User: The target is a fungal-type protein kinase domain-containing protein from Agaricomycetes incertae sedis.

Target sequence: MHPPLTPNAIYAALYWRTDGKYHWALIVTDSSVSGKKLHATNLEDPTTWRYASDDFDVSAEWKPLVILAQIGVASEGTSSVDDILRMIPMATPACDSPHPFTCRIWFREAVRVLIAQGMVTCRSVDALEKELTLLADDNGNSVALGRPWKLHSDVDSVS

Starting minibinder: SEEEDKEIIREVLKKFGVEVKKEGPVLRAIMEEEQFLKVLREIAKKFGLEVPDGLNVEEVIEIVIKRFNEPYLILIPAKDDNGETRYVILLAV

Predicted starting complex, target first:
């Protein structure tokens, strides 16, 4: 059984994907077990990215979550974060050019937006992405083979 | 439909004697490469997908996931504790 989540917190969520890359999302909690999953997705149409705001519950998640890593605070709740992040264009920001737009590129811009809002304190989005990738790499095979996902409360890049 | 697709996939796993473990909202099956390829080729056949002979496991995975786009099926090559690759099928319940 995992430790409870902190309510009104922002977690980076990395999910295993078939192609060996991760799906990147943000979970903004409203309780110790639930919240909203905020991400860019192309599941409905591989050629079209859209913003998604899905209900999240740790007990109902069938997708192979590898890690949850606390990166920020959402003192004004899930709706406040949702309202902010839905305004992010489904396009690669200039500072991430020429990378194609993906859920990871969306996540990078989301973090920049949350930094500007004071919800995340992060010295380098590149450093955060690398740290989260390493944390997920450390647990990905275990999760694939049936072990539980890991909770990280002490992410170096956001302290 | 998604439910019909899941039933077909479950029947293929049963046909090849694959042990399936239910873990809440997900079914997990773990296989060696040879059995995994047989299962994937049969899934492809059931769904009318063309899978040329001689393709490697990554190429077969790509064909299968293109049909499903992972809304309820995920295919994972994962390394076990001995460093050997095992192949995992996750199917949404």
């Amino acid at each position: 059984m995992h430790p409870p989540l902190t309510p009104n917190a922002i977690y980076a969520a990395l999910y295993w994907r078939t192609d060996g890359k991760y799906h990147w999302a943000l979970i903004v909690t409203d309780s110790s077990v639930s919240g909203k999953k905020l991400h860019a997705t192309n599941l409905e149409d591989p050629t079209t990215w859209r913003y998604a705001s899905d209900d999240f519950d740790v007990s109902a998640e069938w997708k192979p979550l590898v890690i949850l890593a606390q990166i920020g605070v959402a003192s004004e709740g899930t709706s406040s974060v949702d309202d902010i992040l839905r305004m992010i264009p489904m396009a690669t920001p200039a500072c991430d050019s020429p990378h194609p737009f993906t859920c990871r590129i969306w996540f990078r811009e989301a973090v920049r937006v949350l930094i500007a809002q004071g919800m995340v304190t992060c010295r380098s989005v590149d450093a955060l992405e690398k740290e989260l990738t390493l944390l997920a790499d450390d647990n990905g095979n275990s999760v694939a083979l049936g072990r539980p996902w890991k909770l990280h409360s002490d992410v170096d890049s956001v302290s | 439909s998604e439910e019909e697709d899941k039933e077909i996939i479950r029947e293929v796993l049963k046909k090849f004697g694959v042990e399936v473990k239910k873990e809440g909202p997900v079914l997990r099956a773990i296989m060696e490469e040879e059995q995994f390829l047989k299962v994937l080729r049969e899934i492809a056949k059931k769904f009318g997908l063309e899978v040329p002979d001689g393709l490697n496991v990554e190429e077969v995975i790509e064909i299968v996931i293109k049909r499903f786009n992972e809304p309820y099926l995920i295919l994972i090559p994962a390394k076990d504790d001995n460093g050997e690759t095992r192949y995992v099928i996750l199917l949404a319940v």

All structures and binding changes here are computed predictions, not laboratory measurements.

For the first round, tell me whether replacing the binder's I with F at position 76 affects binding.

Reply: It seems to: predicted binding weakens. The binder's I76, on its third strand, rests against the target's W16 and A144. The F ring also reaches the target's T18 and P64, but the binder's I65 loses touch with T18, so the extra bulk may disturb the fit nearby.

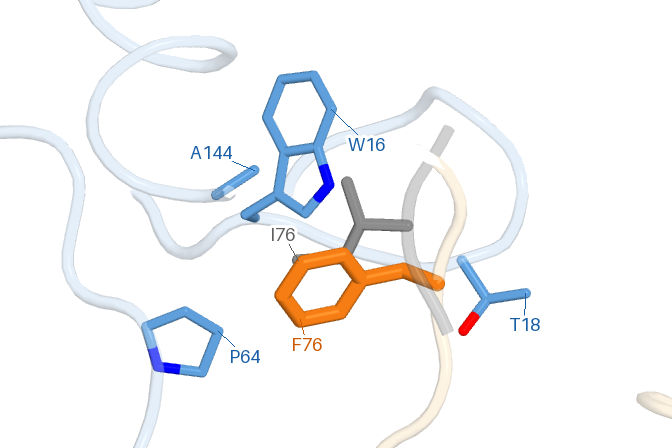
I to F at position 76, with the old side chain gray, the new one orange, and target W16, T18, P64 and A144 blue. Each close-up shows one of several predicted models, with close polar atoms joined by dashes; the text follows the consensus of the predictions, so the two can differ.

User: Where does I to Y at position 74 land relative to the running best, still the starting design?

Reply: On par in the predictions, so I74 stays. On the same strand, Y keeps the contacts with the target's W62 and P64 and adds W16, while the binder's I65 leaves the target's T18. Gain and loss may cancel.

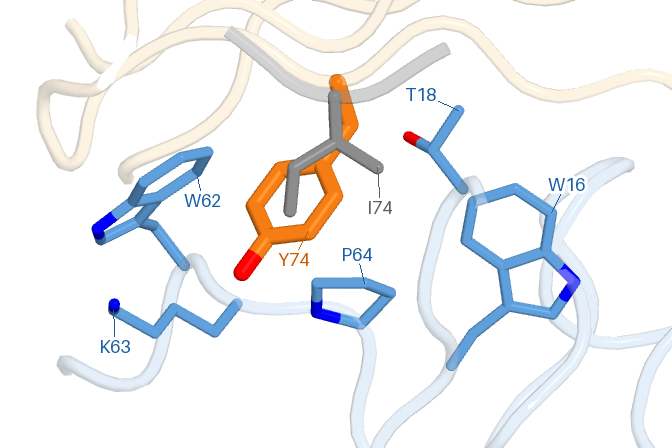
I to Y at position 74, with target W16, W62 and P64.

User: Would V to M at position 26 change binding?

Reply: Yes, it is predicted to bind more strongly and becomes the running best. From the second strand, V touches only the target's W62, whereas the longer M also reaches P64, probably covering this nonpolar patch better. The binder's P71 and V88 also meet the target's L43 and A144, respectively.

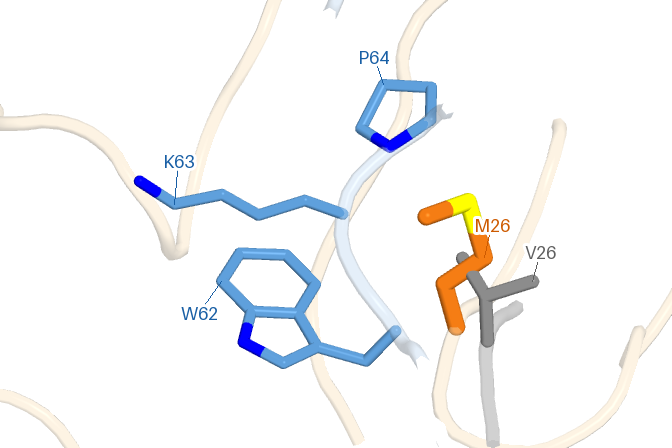
V to M at position 26, with target W62, K63 and P64.

User: What happens to binding with M to R at position 26?

Reply: Predicted binding stays put, and M26 is kept. R still lies against the target's W62 and trades the P64 contact for hydrogen bonds to the backbone of W62 and K63. Hydrogen bonds also appear at the binder's N69 and E70, but its P71 and V88 contacts disappear, apparently an even exchange.

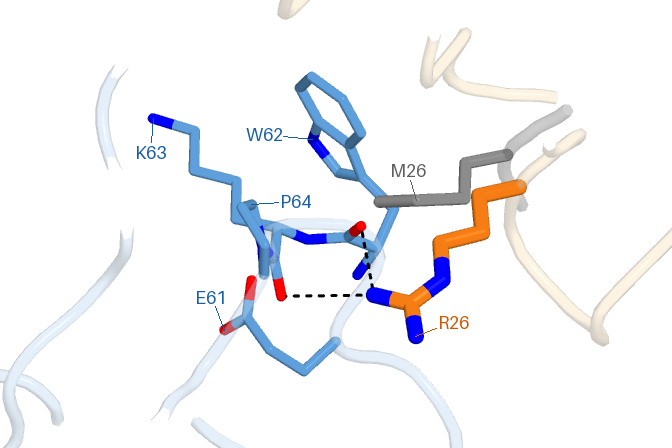
M to R at position 26, with target W62, K63 and P64.

User: Is it correct that P to G at position 71 outperforms the running best?

Reply: It does in the predictions, and G71 is carried forward. In this binder loop, P leans on the target's L43 and W62. G instead makes a backbone hydrogen bond to W62, and the binder's N69 and E70 gain hydrogen bonds to the target's L43 and T18. Proline is rigid and lacks a backbone NH, so removing it may let the loop settle.

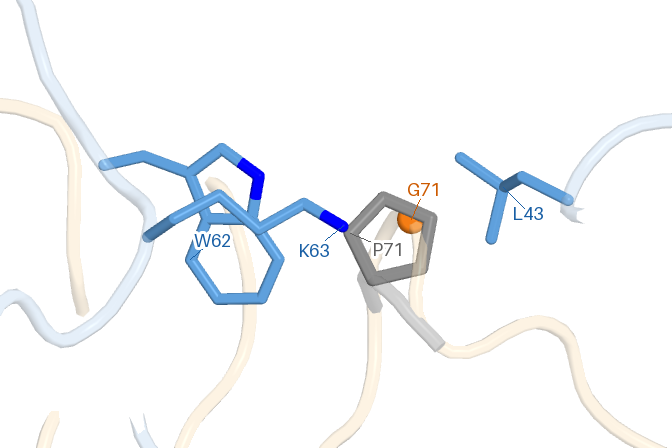
P to G at position 71, with target L43, W62 and K63.

User: After E to I at position 70, does the binder attach better?

Reply: No, it is expected to attach less well. The binder's E70 forms a salt bridge with the target's R17 and hydrogen bonds with T18 and, through its own backbone, K63. I only rests on the target's L43, which probably cannot repay the loss of that polar network.

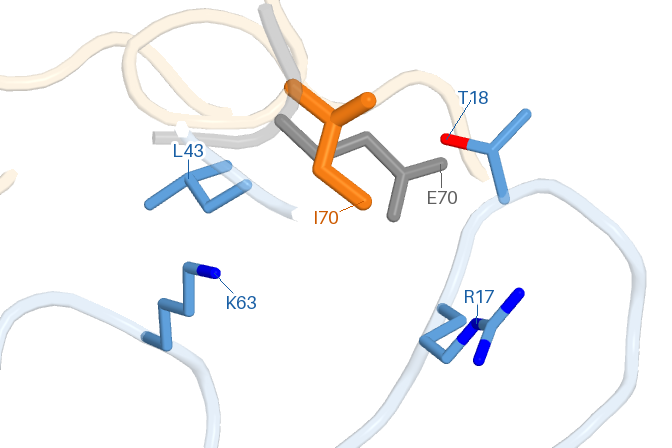
E to I at position 70, with target R17, T18, L43 and K63.

User: Tell me whether G to Y at position 71 affects binding.

Reply: It doesn't appear to in the predictions, so G71 remains. Y preserves the backbone hydrogen bond to the target's W62 and adds contact with L43. This suggests that the backbone matters more here than a small side chain.

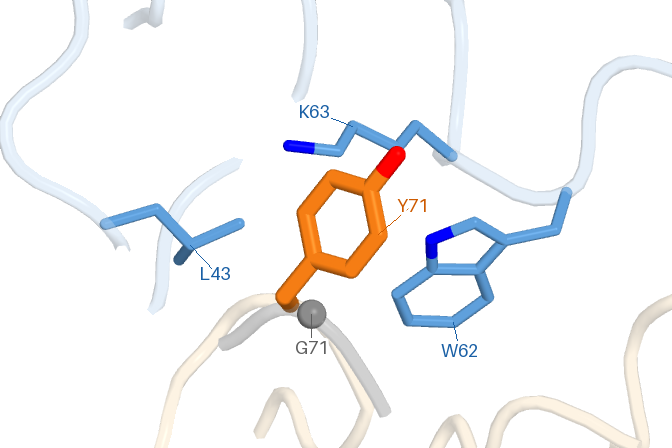
G to Y at position 71, with target L43, W62 and K63.

User: Where does a variant land with N to Y at position 69, K to Y at position 79 and L to D at position 90?

Reply: Far below the running best in predicted binding. Beforehand, the binder's N69 and K79 hydrogen-bond to the target's L43 and N141, and the binder's L90 sits on the target's P64. The variant cannot be placed reliably, so its contacts are unknown. A charge beside P64 could be costly, but no replacement can be singled out.

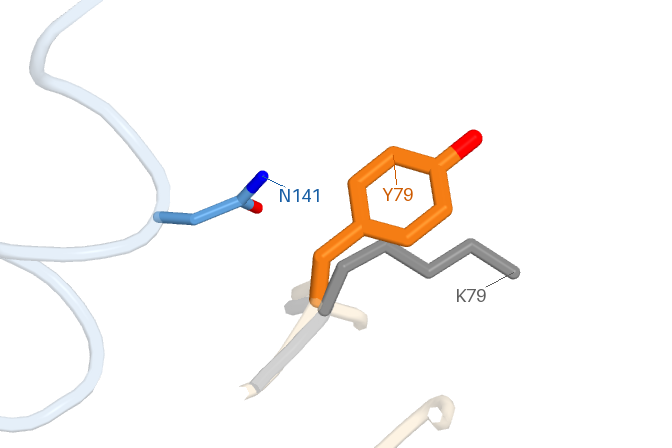
K to Y at position 79 near target N141, with the variant laid onto the earlier design's pose.

User: Would G to E at position 71 make the binder bind any differently?

Reply: Yes, more weakly, by prediction. Like Y, E touches the target's L43, but like P, it lacks the backbone hydrogen bond to W62. Touching L43 seems a poor substitute for that bond in this version of the loop.

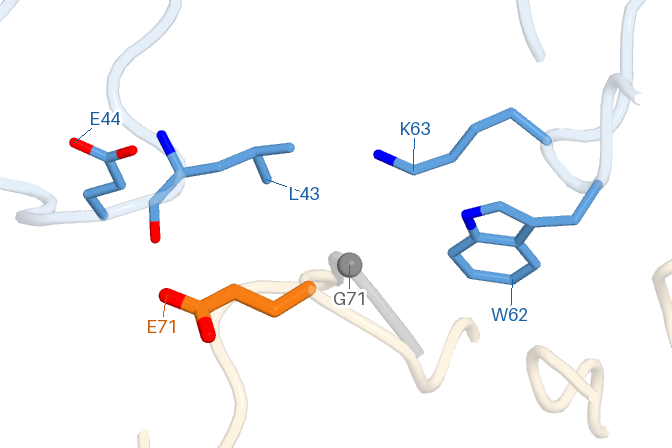
G to E at position 71, with target L43, E44 and W62.

User: Does combining L to W at position 73, I to M at position 76 and A to G at position 78 outperform the running best?

Reply: No, it is predicted to underperform by a wide margin. Binder position 73 only grazes the target either way, and M76 keeps the target's W16 and A144 while adding P64. G78 gives up most of alanine's contact with the target's N141 and L145, and the salt bridge to R17 and the loop's hydrogen bond to W62 vanish. Any of these third-strand replacements could contribute.

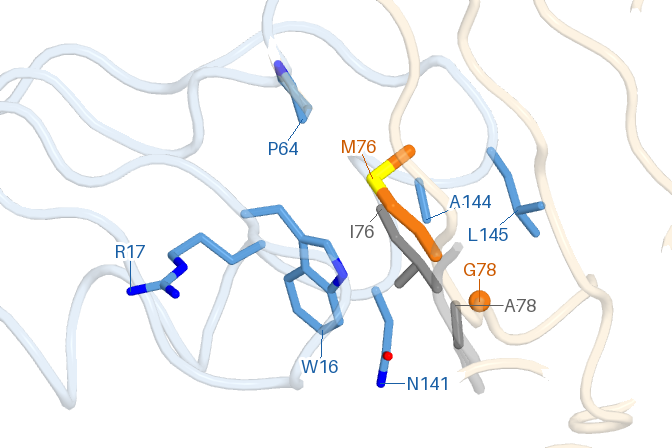
I to M at position 76 and A to G at position 78, with target W16, P64, N141, A144 and L145.

User: Does the binder attach better after K to L at position 79?

Reply: No, modelled attachment is weaker. Both residues make the same backbone hydrogen bond to the target's N141, so the local contact doesn't explain it. The cost may be indirect: the binder's N69 no longer nestles against the target's L43, and its G71 loses the bond to the target's W62.

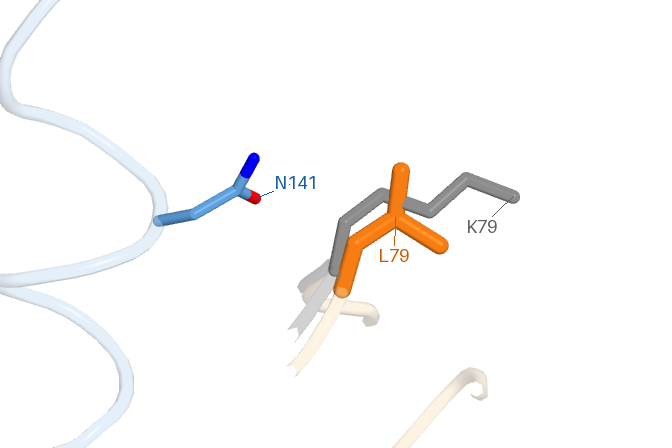
K to L at position 79, with target N141.

User: Tell me whether I to Y at position 74 affects binding in the present running best.

Reply: It seems to: predicted binding weakens. Y again adds the target's W16, but loses isoleucine's contact with R17. The binder's E70, G71 and L75 also lose polar links to the target's R17, W62 and T18, respectively. A ring tolerated in the starting design may be harder to fit beside the altered loop.

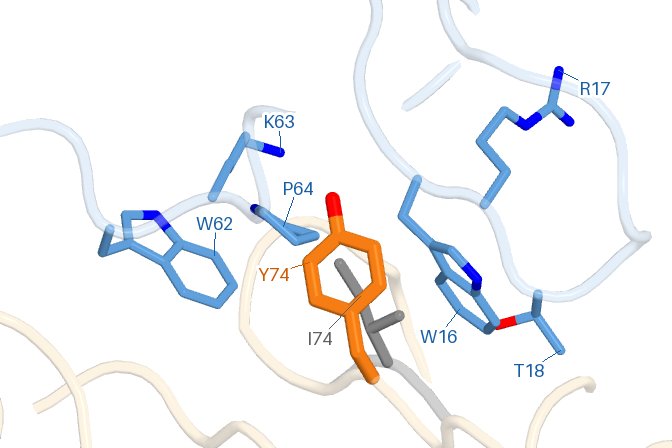
I to Y at position 74, with target W16, R17, T18, W62 and P64.

User: Where do I to H at position 74, K to L at position 79 and D to E at position 81 together leave the binder?

Reply: Far below the running best in predicted binding, with no dependable placement on the target. The binder's I74 normally touches the target's R17, W62 and P64, while its loop residue D81 has no steady partner. L79 is already unfavorable alone, and a polar H on a largely nonpolar patch may add to the cost.

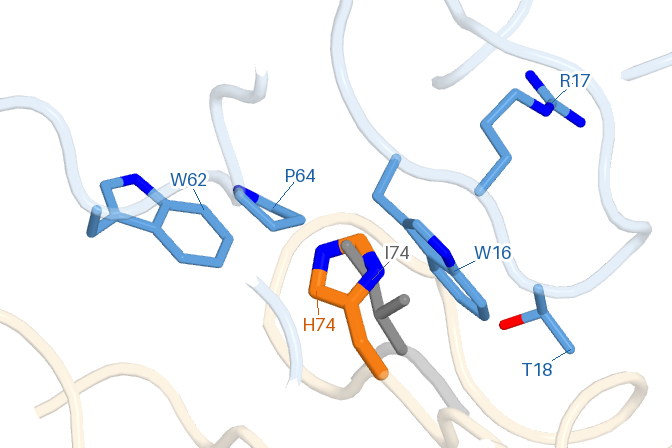
I to H at position 74, with target R17, W62 and P64.

User: Would G to Y at position 71, A to Q at position 78 and V to L at position 88 change binding?

Reply: Yes, predicted binding is far weaker, and the complex is too uncertain to read contacts from. In the running best, the binder's A78 fits against the target's N141 and L145, and its V88 against the target's A144. Since Y71 alone is tolerated, crowding of that target helix by Q78, L88 or both is plausible.

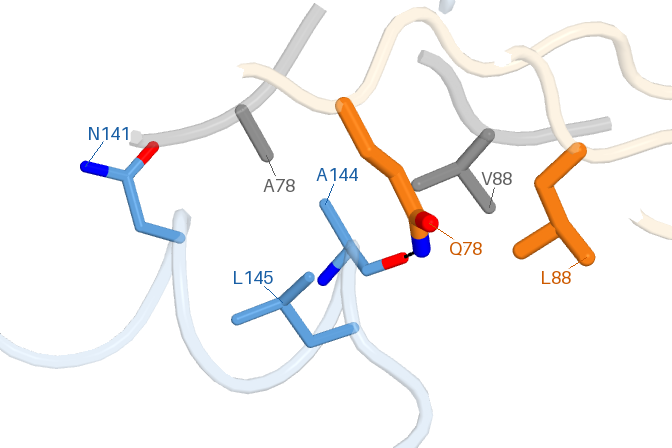
A to Q at position 78 and V to L at position 88, with target N141, A144 and L145.

User: Is it correct that L to S at position 73 outperforms the running best?

Reply: No, it is predicted to underperform. L only brushes the target's T18 and W62, and S brushes W62, so direct contacts explain little. However, the binder's N69 and G71 lose their hydrogen bonds to the target's L43 and W62, hinting that L73 supports the neighboring loop.

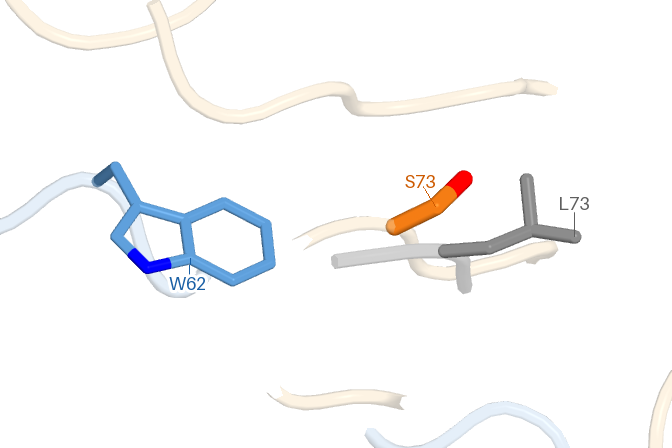
L to S at position 73, with target W62.

User: What happens with M to R at position 26, E to K at position 62 and E to D at position 70?

Reply: Predicted binding increases, making this the running best. The binder's R26 still lies on the target's W62 and adds hydrogen bonds to the backbone of W62 and K63. Its K62, in the third helix, has no steady target contact, just like the E it replaces. The shorter D70 keeps the hydrogen bonds to the target's T18 but gives up R17 and K63. Nearby, the binder's N69 gains a bond to the target's N42 backbone, while its G71 loses the bond to the target's W62. R26 alone is neutral in an earlier round, so the credit goes to the combination.

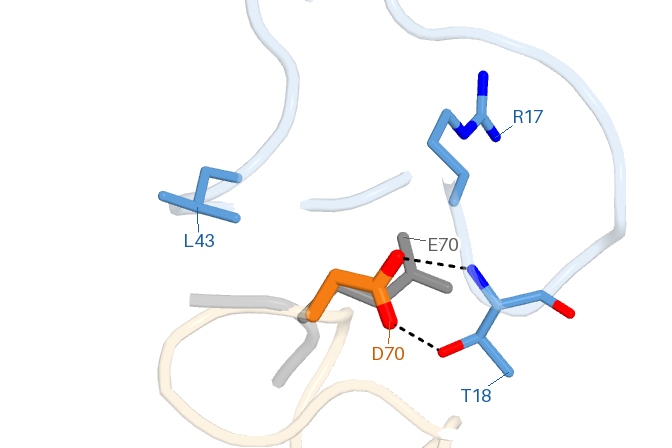
E to D at position 70, with target R17, T18 and L43.

User: After I to V at position 74, does the binder attach better?

Reply: No, it is expected to attach about as before, so I74 stays. V maintains contact with the target's W62 and P64, suggesting that a slightly smaller branched, nonpolar side chain is enough.

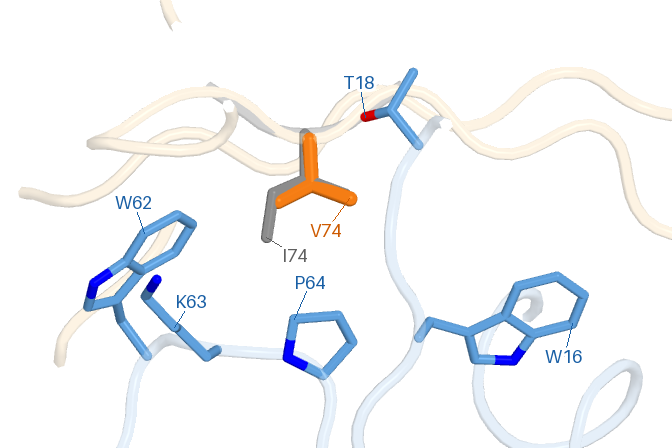
I to V at position 74, with target W16, W62 and P64.

User: Tell me whether G to D at position 54, I to Q at position 74 and A to K at position 92 affect binding.

Reply: They seem to: predicted binding weakens greatly. Binder loop position 54 has no steady target contact either way. Q74 still meets the target's W62 and P64, and the binder's K92 still meets that W62, but both bring polar groups to a nonpolar surface. Some links to the target's T18 and N42 also go. The polarity mismatch is a likely cause, though the round isolates no replacement.

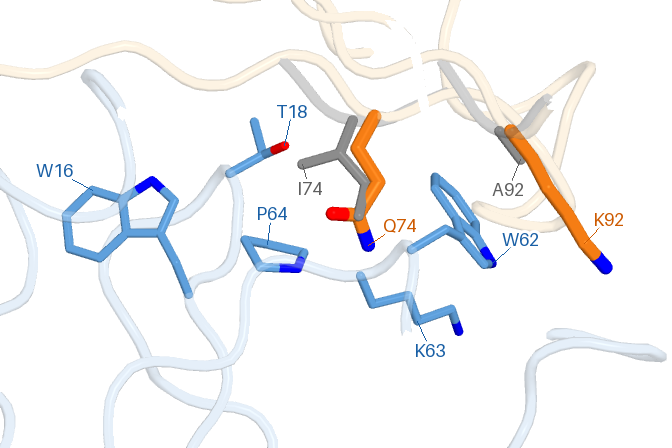
I to Q at position 74 and A to K at position 92, with target T18, W62 and P64.

User: Which design is best overall, and what does this target want from a binder?

Reply: The best carries R26, K62, D70 and G71. It is predicted to bind far better than the start, with a confidently modelled interface.

Its sequence: SEEEDKEIIREVLKKFGVEVKKEGPRLRAIMEEEQFLKVLREIAKKFGLEVPDGLNVEEVIKIVIKRFNDGYLILIPAKDDNGETRYVILLAV

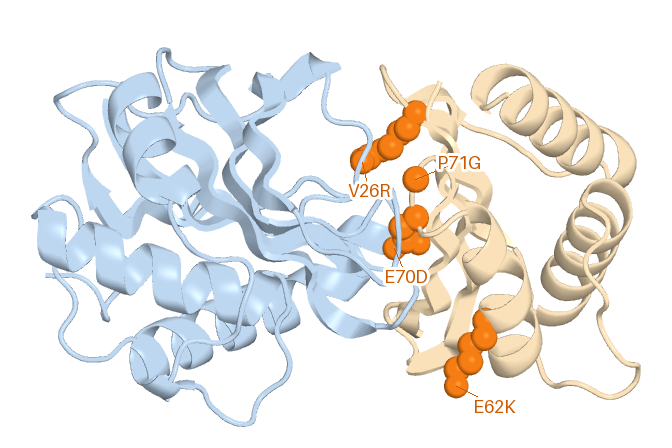
The whole final complex, with the target pale blue, the binder pale orange and side chains that differ from the start as orange spheres.

The predictions favor nonpolar cover for the target's W16, W62 and P64, supplied by the binder's P25, I74, I76, L90 and A92. I or V suits position 74, and a long M or R suits position 26. Against the target's helix around A144 and L145, they favor keeping the binder's I30, V88 and small A78.

Polar contacts surround this core. The binder's R28 and N69 bond to the target's backbone, its L75 and K79 backbones bond to the target's T18 and N141, and its D81 pairs with the target's R147. Binder position 70 favors an acidic side chain that bonds to the target's T18, while the R17 salt bridge appears dispensable. Position 71 favors G or Y, although the best design does without its bond to W62.

The predictions disfavor aromatic rings at binder positions 74 and 76, I at 70, P or E at 71, S at 73 and L at 79. Combinations that put polar groups on the target's W62 and P64 patch, or that alter the binder's A78, fare worst.